A nanobody against a HIT domain-containing protein

How does a binder cover a greasy surface that has charges at its edges? That is the problem at this site on a HIT domain-containing protein from Pseudomonadota. A strand and a helix bring nonpolar side chains together, but beside them lie acidic groups and backbone amides, which need new partners if they give up their water.

The target sequence is: MTDAFALDPRLAADTVVVGDLPLAQVLLMDDARYPWLILVPRRPDVSELTDLSAEDGDTLSREVRLAVGVMQALAKPDKVNVAALGNVVSQLHVHVVGRFRSDPAWPGPVWGQGEARPYPPHARAQLVERAAALFAAA

The starting nanobody is: QLQLVESGGGLVQAGGSLRLSCTASGSTYRMGWFRQGPGKEREFVASIIVSGGSTYYVDSVKGRFTISRDNAKNTLYLQMNSLKSEDTAVYYCAAQTKKYSFRYDHWGKGTRVTVSS

The predicted pose of the binder on its target:
């Protein structure tokens, strides 16, 4: 079928796996400053949205929308930011970030602001479980 | 092939209690209860992770319902207290067998709960 999908090592190093949607692998960014999910379409050699088939593009759009809903339930943020950058890690990945007016970067984007603050391991595990439960319940 | 068998449904007066049970014939990662009221879509009620026992509840049942599991008997429970007429539904036991799939892939046939005023 497809060649093996492999998560970019730099994404893997900064995240933990929450689970798999039909297309995207869902990751939690290990940065306690912001509730931060990442969706990575499980297709090899995809760096831009246009590298996805039309069908996969539509699926990704629905999965991002689902992830925004999960973020709203998970963290109840003031706003959800959705972005695909790719300047450092070229593998296509879509950020879904819960934002609060009180967060360290407000009103700017979270990239380039301060240093990541890893979750304590038990808090991270609990957050992953809560997110996974919300995805499963949807 | 995993089988899920619910029991414990019945007729109960508002304010009363019921305990539902669901016996699973095999290994599961997450188990949950869903319900479908008359003319409504099926909705999530509560879930539990088999290892470690972490639980999650829909807001409308928090403080009234308790999900639990007896690992030795491979049996899931839902203790329902302070029942309301809006809790009337067919209750389904569901299981997710794969940790990362986000999908309940096995379902019971359901047990009916009727809450009378």
């Amino acid at each position: 079928m497809t060649d093996a999908f492999a998560l970019d090592p730099r994404l893997a190093a900064d995240t933990v796996v929450v689970g798999d949607l039909p297309l995207a692998q869902v990751l939690l960014m290990d940065d306690a400053r912001y509730p931060w999910l990442i969706l990575v379409p499980r297709r090899p050699d995809v760096s831009e949205l246009t590298d996805l088939s039309a069908e996969d593009g539509d699926t990704l759009s629905r999965e991002v929308r689902l992830a925004v809903g999960v973020m709203q339930a998970l963290a109840k943020p003031d706003k959800v930011n959705v972005a695909a950058l790719g300047n450092v890690v070229s593998q296509l990945h879509v950020h879904v970030v819960g934002r609060f007016r009180s967060d360290p970067a407000w009103p700017g984007p979270v990239w380039g602001q301060g240093e990541a603050r890893p979750y304590p391991p038990h808090a991270r595990a609990q957050l992953v479980e809560r997110a996974a439960a919300l995805f499963a319940a949807a | 092939q995993l089988q899920l068998v619910e029991s414990g449904g019945g007729l109960v007066q508002a304010g009363g209690s019921l305990r539902l049970s669901c016996t699973a014939s095999g290994s599961t990662y997450r188990m949950g209860w869903f319900r479908q009221g008359p003319g409504k879509e099926r909705e999530f009620v509560a879930s539990i992770i088999v290892s470690g026992g972490s639980t999650y509840y829909v807001d409308s049942v928090k403080g009234r319902f308790t999900i639990s599991r007896d690992n030795a008997k491979n049996t899931l429970y839902l203790q329902m207290n302070s029942l309301k007429s809006e809790d009337t539904a067919v209750y389904y036991c569901a299981a997710q067998t794969k940790k990362y799939s986000f999908r309940y892939d096995h379902w019971g046939k359901g047990t009916r709960v009727t809450v009378s005023s």

Numbering is sequential along each chain and follows no antibody scheme. None of these nanobodies has been made or assayed, so the structures and binding effects are all predictions. Each step mutates the parent sequence, meaning the best design so far.

We begin with Y100R. The binder's tyrosine lies against V17, V18 and G19 on the target strand, and its backbone hydrogen-bonds to the backbone of target D20. With arginine, predicted affinity is higher. R100 loses V18 but keeps the other contacts and adds a salt bridge to D20. A flexible cation plausibly suits this acidic edge better than an aromatic ring does, and the mutation is carried forward.

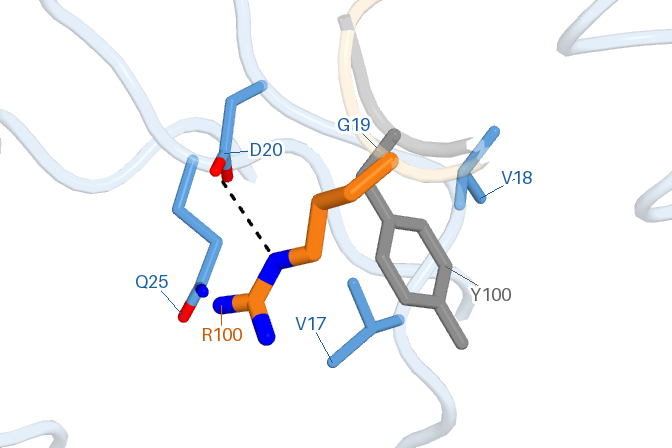
Y100R beside target V17, V18, G19, D20 and Q25, with the old side chain gray, the new one orange and target residues blue. Here and below, any dashes link polar atoms that lie close in one sampled model; some don't hold up in repeat predictions, and the text doesn't count them.

The second step is S54K/R100G. The binder's S54 hydrogen-bonds to E129 on the target helix, while R100 holds the strand around D20. This variant scores far below the parent sequence and is dropped. It has no reliably modelled binding position, so we cannot read its contacts. Glycine may loosen the loop, and lysine may not fit where serine does, but the two effects cannot be separated.

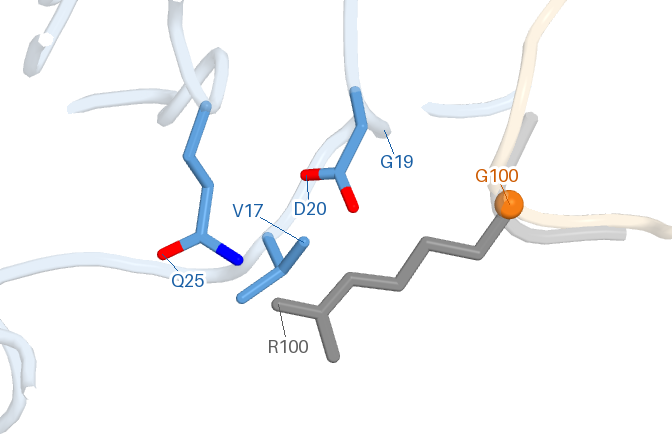
R100G with target V17, G19, D20 and Q25.

Next comes F102I. The binder's phenylalanine reaches between strand and helix, touching target V18, G19, D20, L21, V26, A132 and F135. Predicted affinity is about the same, so F102 stays. Isoleucine gives up V18, V26 and A132, and R100 slips off target G19, but position 102 gains a backbone hydrogen bond to D20. Perhaps that bond offsets the lost packing.

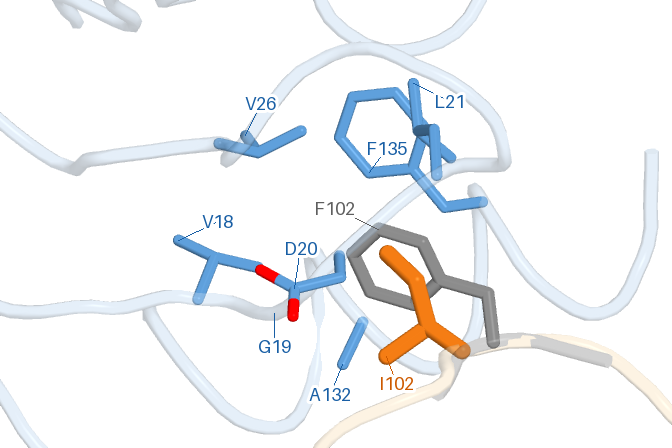
F102I among target V18, G19, D20, L21, V26, A132 and F135.

Y56F removes the hydroxyl from a binder ring that rests on target A133 and L134. The variant scores level with the parent sequence, which keeps its tyrosine. Phenylalanine touches the same helix residues, suggesting that the ring supplies this contact and the hydroxyl adds little.

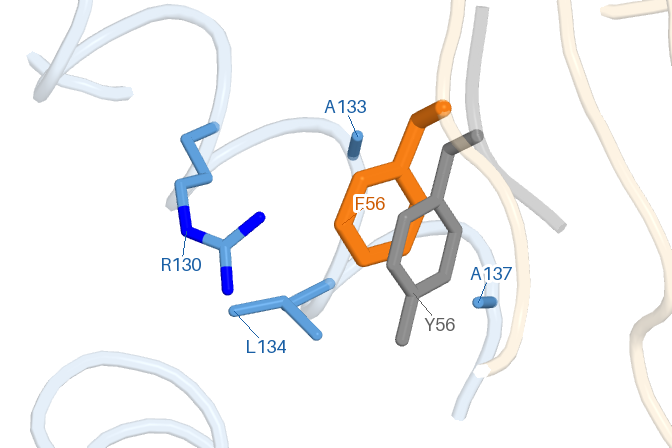
Y56F with target R130, A133, L134 and A137.

Now consider I49T/F102L. The binder's I49 lies against target E129, and F102 occupies the nonpolar patch between strand and helix. The pair is predicted to stabilize the complex, and both mutations enter the parent sequence. Leucine reaches every residue that phenylalanine does and also forms the backbone hydrogen bond to D20, while threonine only grazes E129. Elsewhere, binder R103 meets target P22, and R100 loses V17 and G19. Leucine may let packing and backbone pairing coexist, or threonine may be a better neighbour for a carboxylate. Neither can take the credit alone.

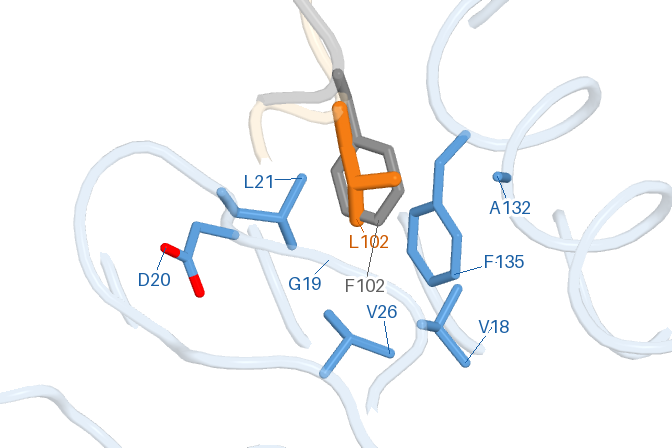
F102L among target V18, G19, D20, L21, V26, A132 and F135.

In S47L/T49N, we replace a binder serine that has no lasting target contact and the threonine that brushes E129. The result is expected to be a weaker binder, and neither mutation is kept. Yet L47 now touches target A133, N49 hydrogen-bonds to E129, and R103 trades P22 for a hydrogen bond to the backbone of target A138. These contacts do not explain the loss.

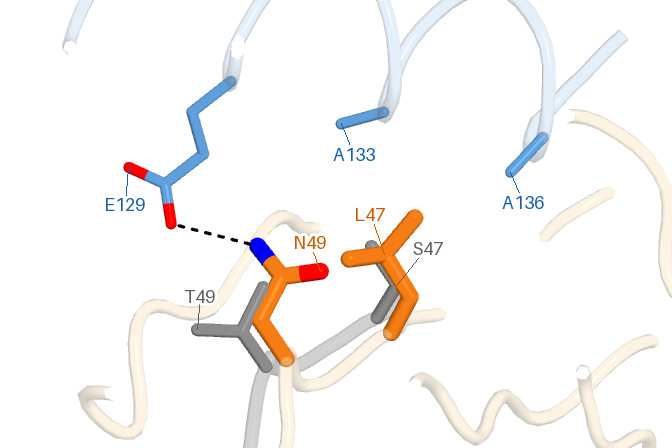
S47L/T49N facing target E129, A133 and A136.

The seventh step is R30K/S47K. The binder's R30 forms a salt bridge with target E129 and lies against A133, whereas S47 has no steady partner. Predicted affinity is far lower, so the parent sequence stands. K47 takes over the salt bridge and K30 disengages. Binder F34 picks up target A136 and A137, binder F44 moves from A137 to A133, and R103 leaves P22. The nanobody seems to shift on the helix, and a relocated salt bridge apparently does not compensate.

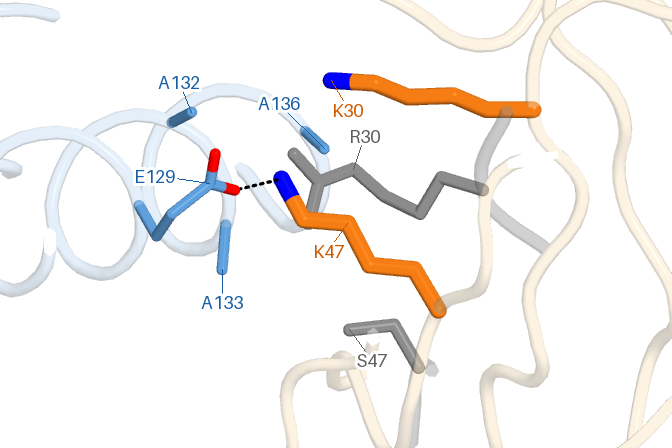
R30K/S47K facing target E129, A132, A133 and A136.

Back in the binder's long loop, we have R100P/R103K. R100 holds target D20 through both backbone and side chain, and R103 touches P22. Predicted affinity hardly moves, and both arginines stay. Proline rests against D20 and preserves the backbone hydrogen bond, presumably through its carbonyl, since it has no amide hydrogen. Lysine still touches P22. The salt bridge is therefore dispensable in this pair, perhaps because proline's rigidity makes up for it.

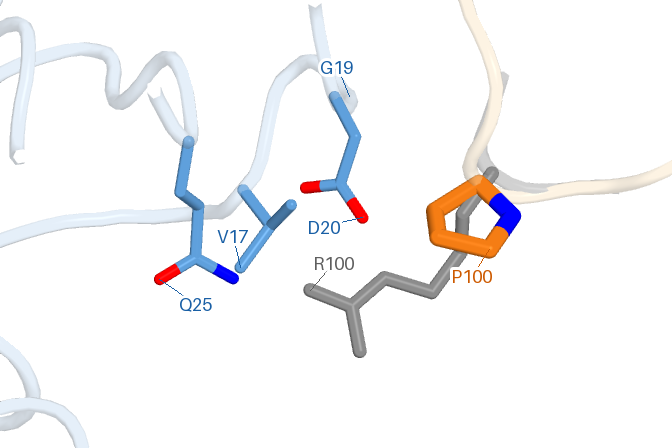
R100P with target V17, G19, D20 and Q25.

R103V puts a short, branched side chain in place of the binder arginine that leans on target P22. The variant is expected to bind about equally well and is not adopted. Valine reaches P22 too, so this contact seems to need neither length nor charge.

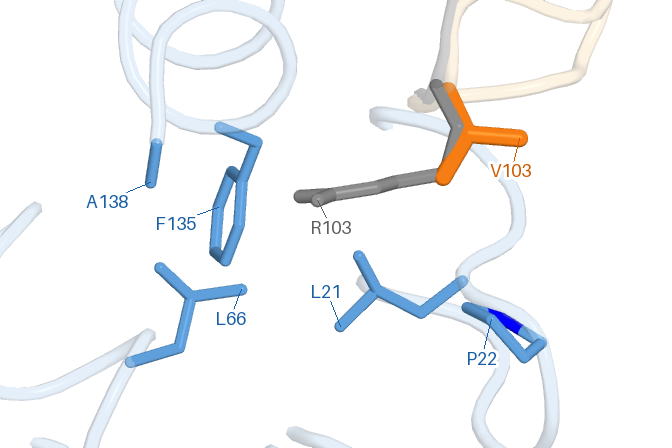
R103V near target L21, P22, L66, F135 and A138.

Now we take R30K by itself, changing the binder arginine that engages target E129 and A133. It is predicted to destabilize the complex greatly, and R30 is retained. Lysine still forms the salt bridge but loses A133, while binder F34 gains target A136. Charge alone thus appears insufficient. Arginine's flat guanidinium group may offer hydrogen-bond geometry and packing that lysine cannot match.

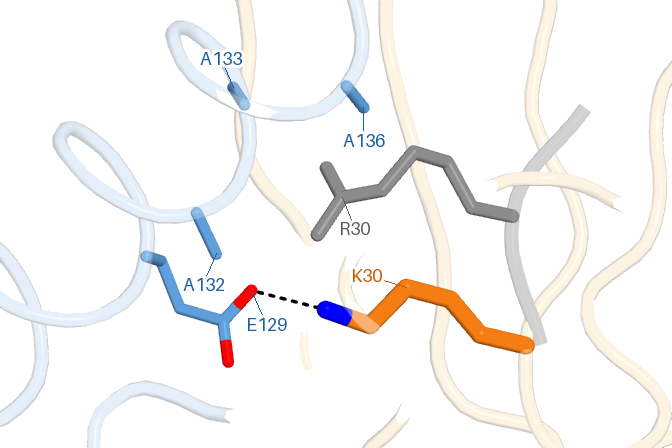
R30K with target E129, A132, A133 and A136.

With L102W, we return to the binder leucine that spans the patch from target V18 and L21 to A132 and F135 and pairs with the D20 backbone. Tryptophan scores far below the parent sequence, and leucine stays. No dependable arrangement of the complex emerges. Since phenylalanine, isoleucine and leucine are all accommodated, the likely reason is that the indole is too large.

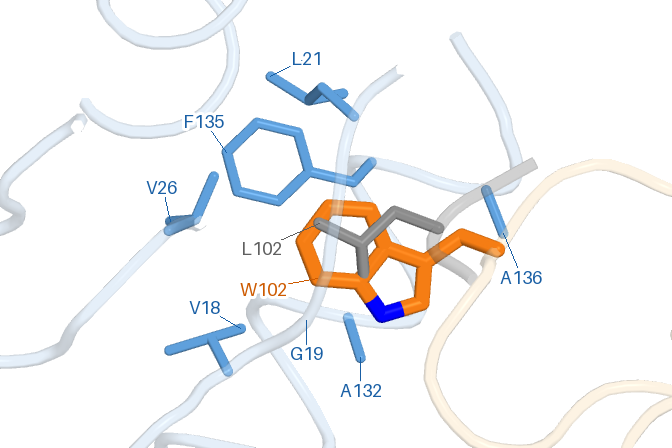
L102W among target V18, G19, L21, V26, A132, F135 and A136.

The twelfth step, G52S, changes a binder glycine that makes no persistent contact with the target. This variant is expected to be a stronger binder, and it becomes the parent sequence. Serine makes no steady contact either. However, T49 now hydrogen-bonds to target E129 and R100 regains V17 and G19, while R103 loses P22. The effect looks indirect: serine allows fewer backbone conformations than glycine and may settle its loop in a useful shape.

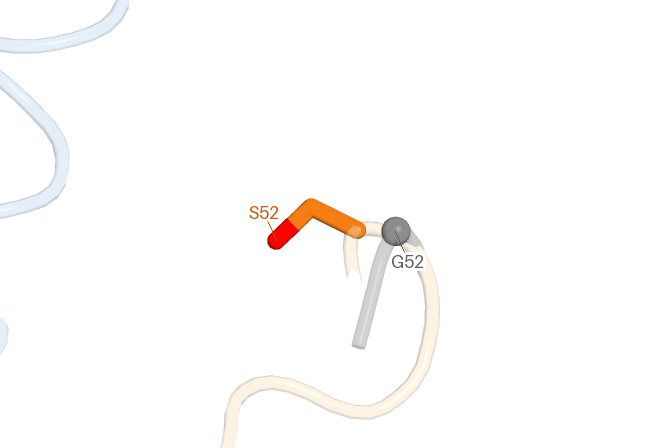
G52S in the binder, with no target residue near enough to be drawn.

On this new background, we look at R30K again. The arginine still bridges to target E129 and covers A133. Predicted affinity is much lower, and the mutation is rejected. This time lysine has no salt bridge and only skims A133. T49 loses its hydrogen bond to E129, and R100 loses G19. Binder L102 gains a backbone bond to target A136, and R103 reaches L21 and the F135 backbone, but these additions apparently cannot replace arginine's hold on the helix.

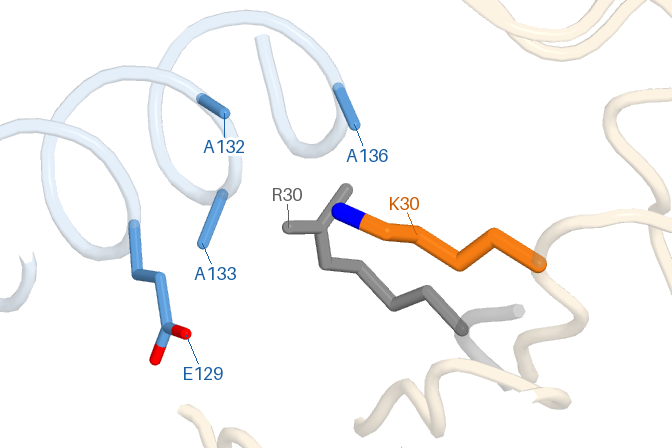
R30K beside target E129, A132, A133 and A136.

Y104L exchanges the binder tyrosine that rests on target A136 for an aliphatic residue. The predicted stability of the complex is essentially unchanged, and Y104 remains. Leucine keeps the A136 contact. Binder Y56 gains a hydrogen bond to target E129, L102 bonds to the A136 backbone, and R103 touches L21, while R100 loses G19. Either side chain seems adequate to cover a small alanine.

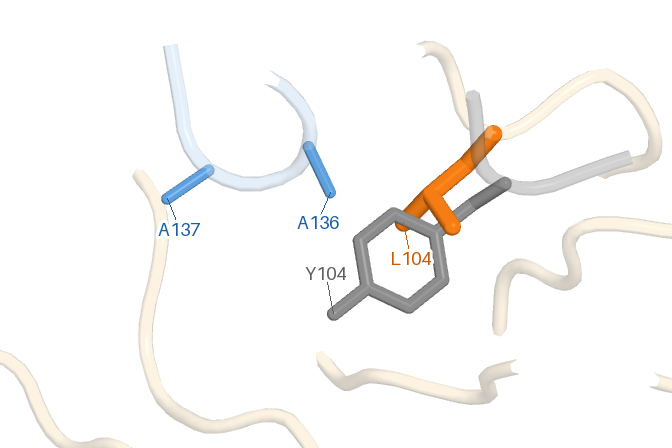
Y104L with target A136 and A137.

T49I/R100Y restores two starting residues. In the parent sequence, T49 touches and hydrogen-bonds to target E129, and R100 lies along V17, G19 and D20 with its salt bridge. The pair scores below the parent sequence and is set aside. Isoleucine still touches E129 but cannot hydrogen-bond to it, and tyrosine keeps V17, G19 and the backbone bond but loses the salt bridge. Both target carboxylates give up a polar partner, which may explain the decline and agrees with the first step.

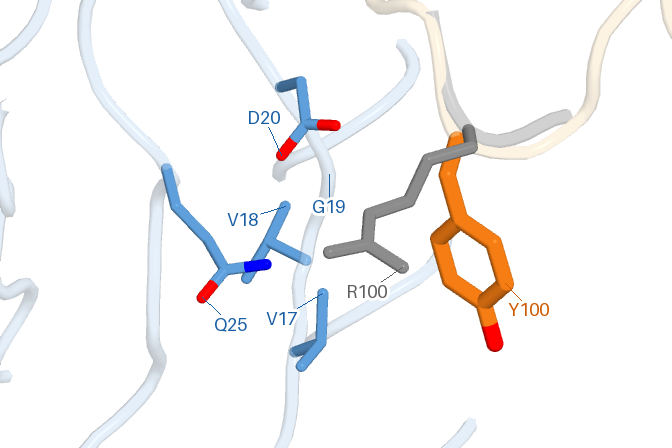
R100Y with target V17, V18, G19, D20 and Q25.

The best design overall is the one from the twelfth step. It carries I49T/G52S/Y100R/F102L, its predicted affinity is far higher than that of the start, and its interface is modelled with confidence.

Its sequence is: QLQLVESGGGLVQAGGSLRLSCTASGSTYRMGWFRQGPGKEREFVASITVSSGSTYYVDSVKGRFTISRDNAKNTLYLQMNSLKSEDTAVYYCAAQTKKRSLRYDHWGKGTRVTVSS

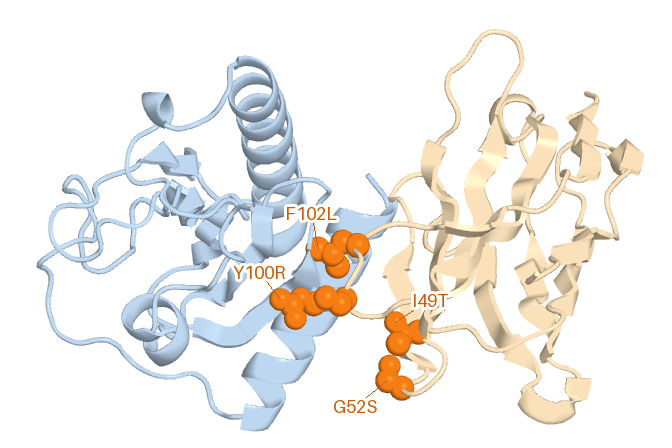
The whole final complex, with the target pale blue, the binder pale orange and side chains that differ from the start as orange spheres.

So what does this target want from a binder? On the helix, the predictions favor polar partners around target E129, above all arginine at binder position 30, accompanied in the best design by hydrogen bonds from Y29 and T49. Binder F44, Y56 and Y104 cover the helix at target A137, at R130 and L134, and at A136, respectively. Between helix and strand, position 102 calls for a medium-sized hydrophobic side chain, with leucine combining broad packing and a backbone bond to target D20. Position 100 also pairs with that backbone, and arginine is favored over tyrosine there, although proline is tolerated alongside R103K. Away from the contact surface, serine is favored over glycine at 52.

The predictions leave room for phenylalanine at binder position 56, valine at 103 and leucine at 104. They argue against lysine at 30, tryptophan at 102, and the pairs S54K/R100G and S47L/T49N. At this site they favor side chains of suitable shape, and neither a matching charge nor an extra contact guarantees higher predicted affinity.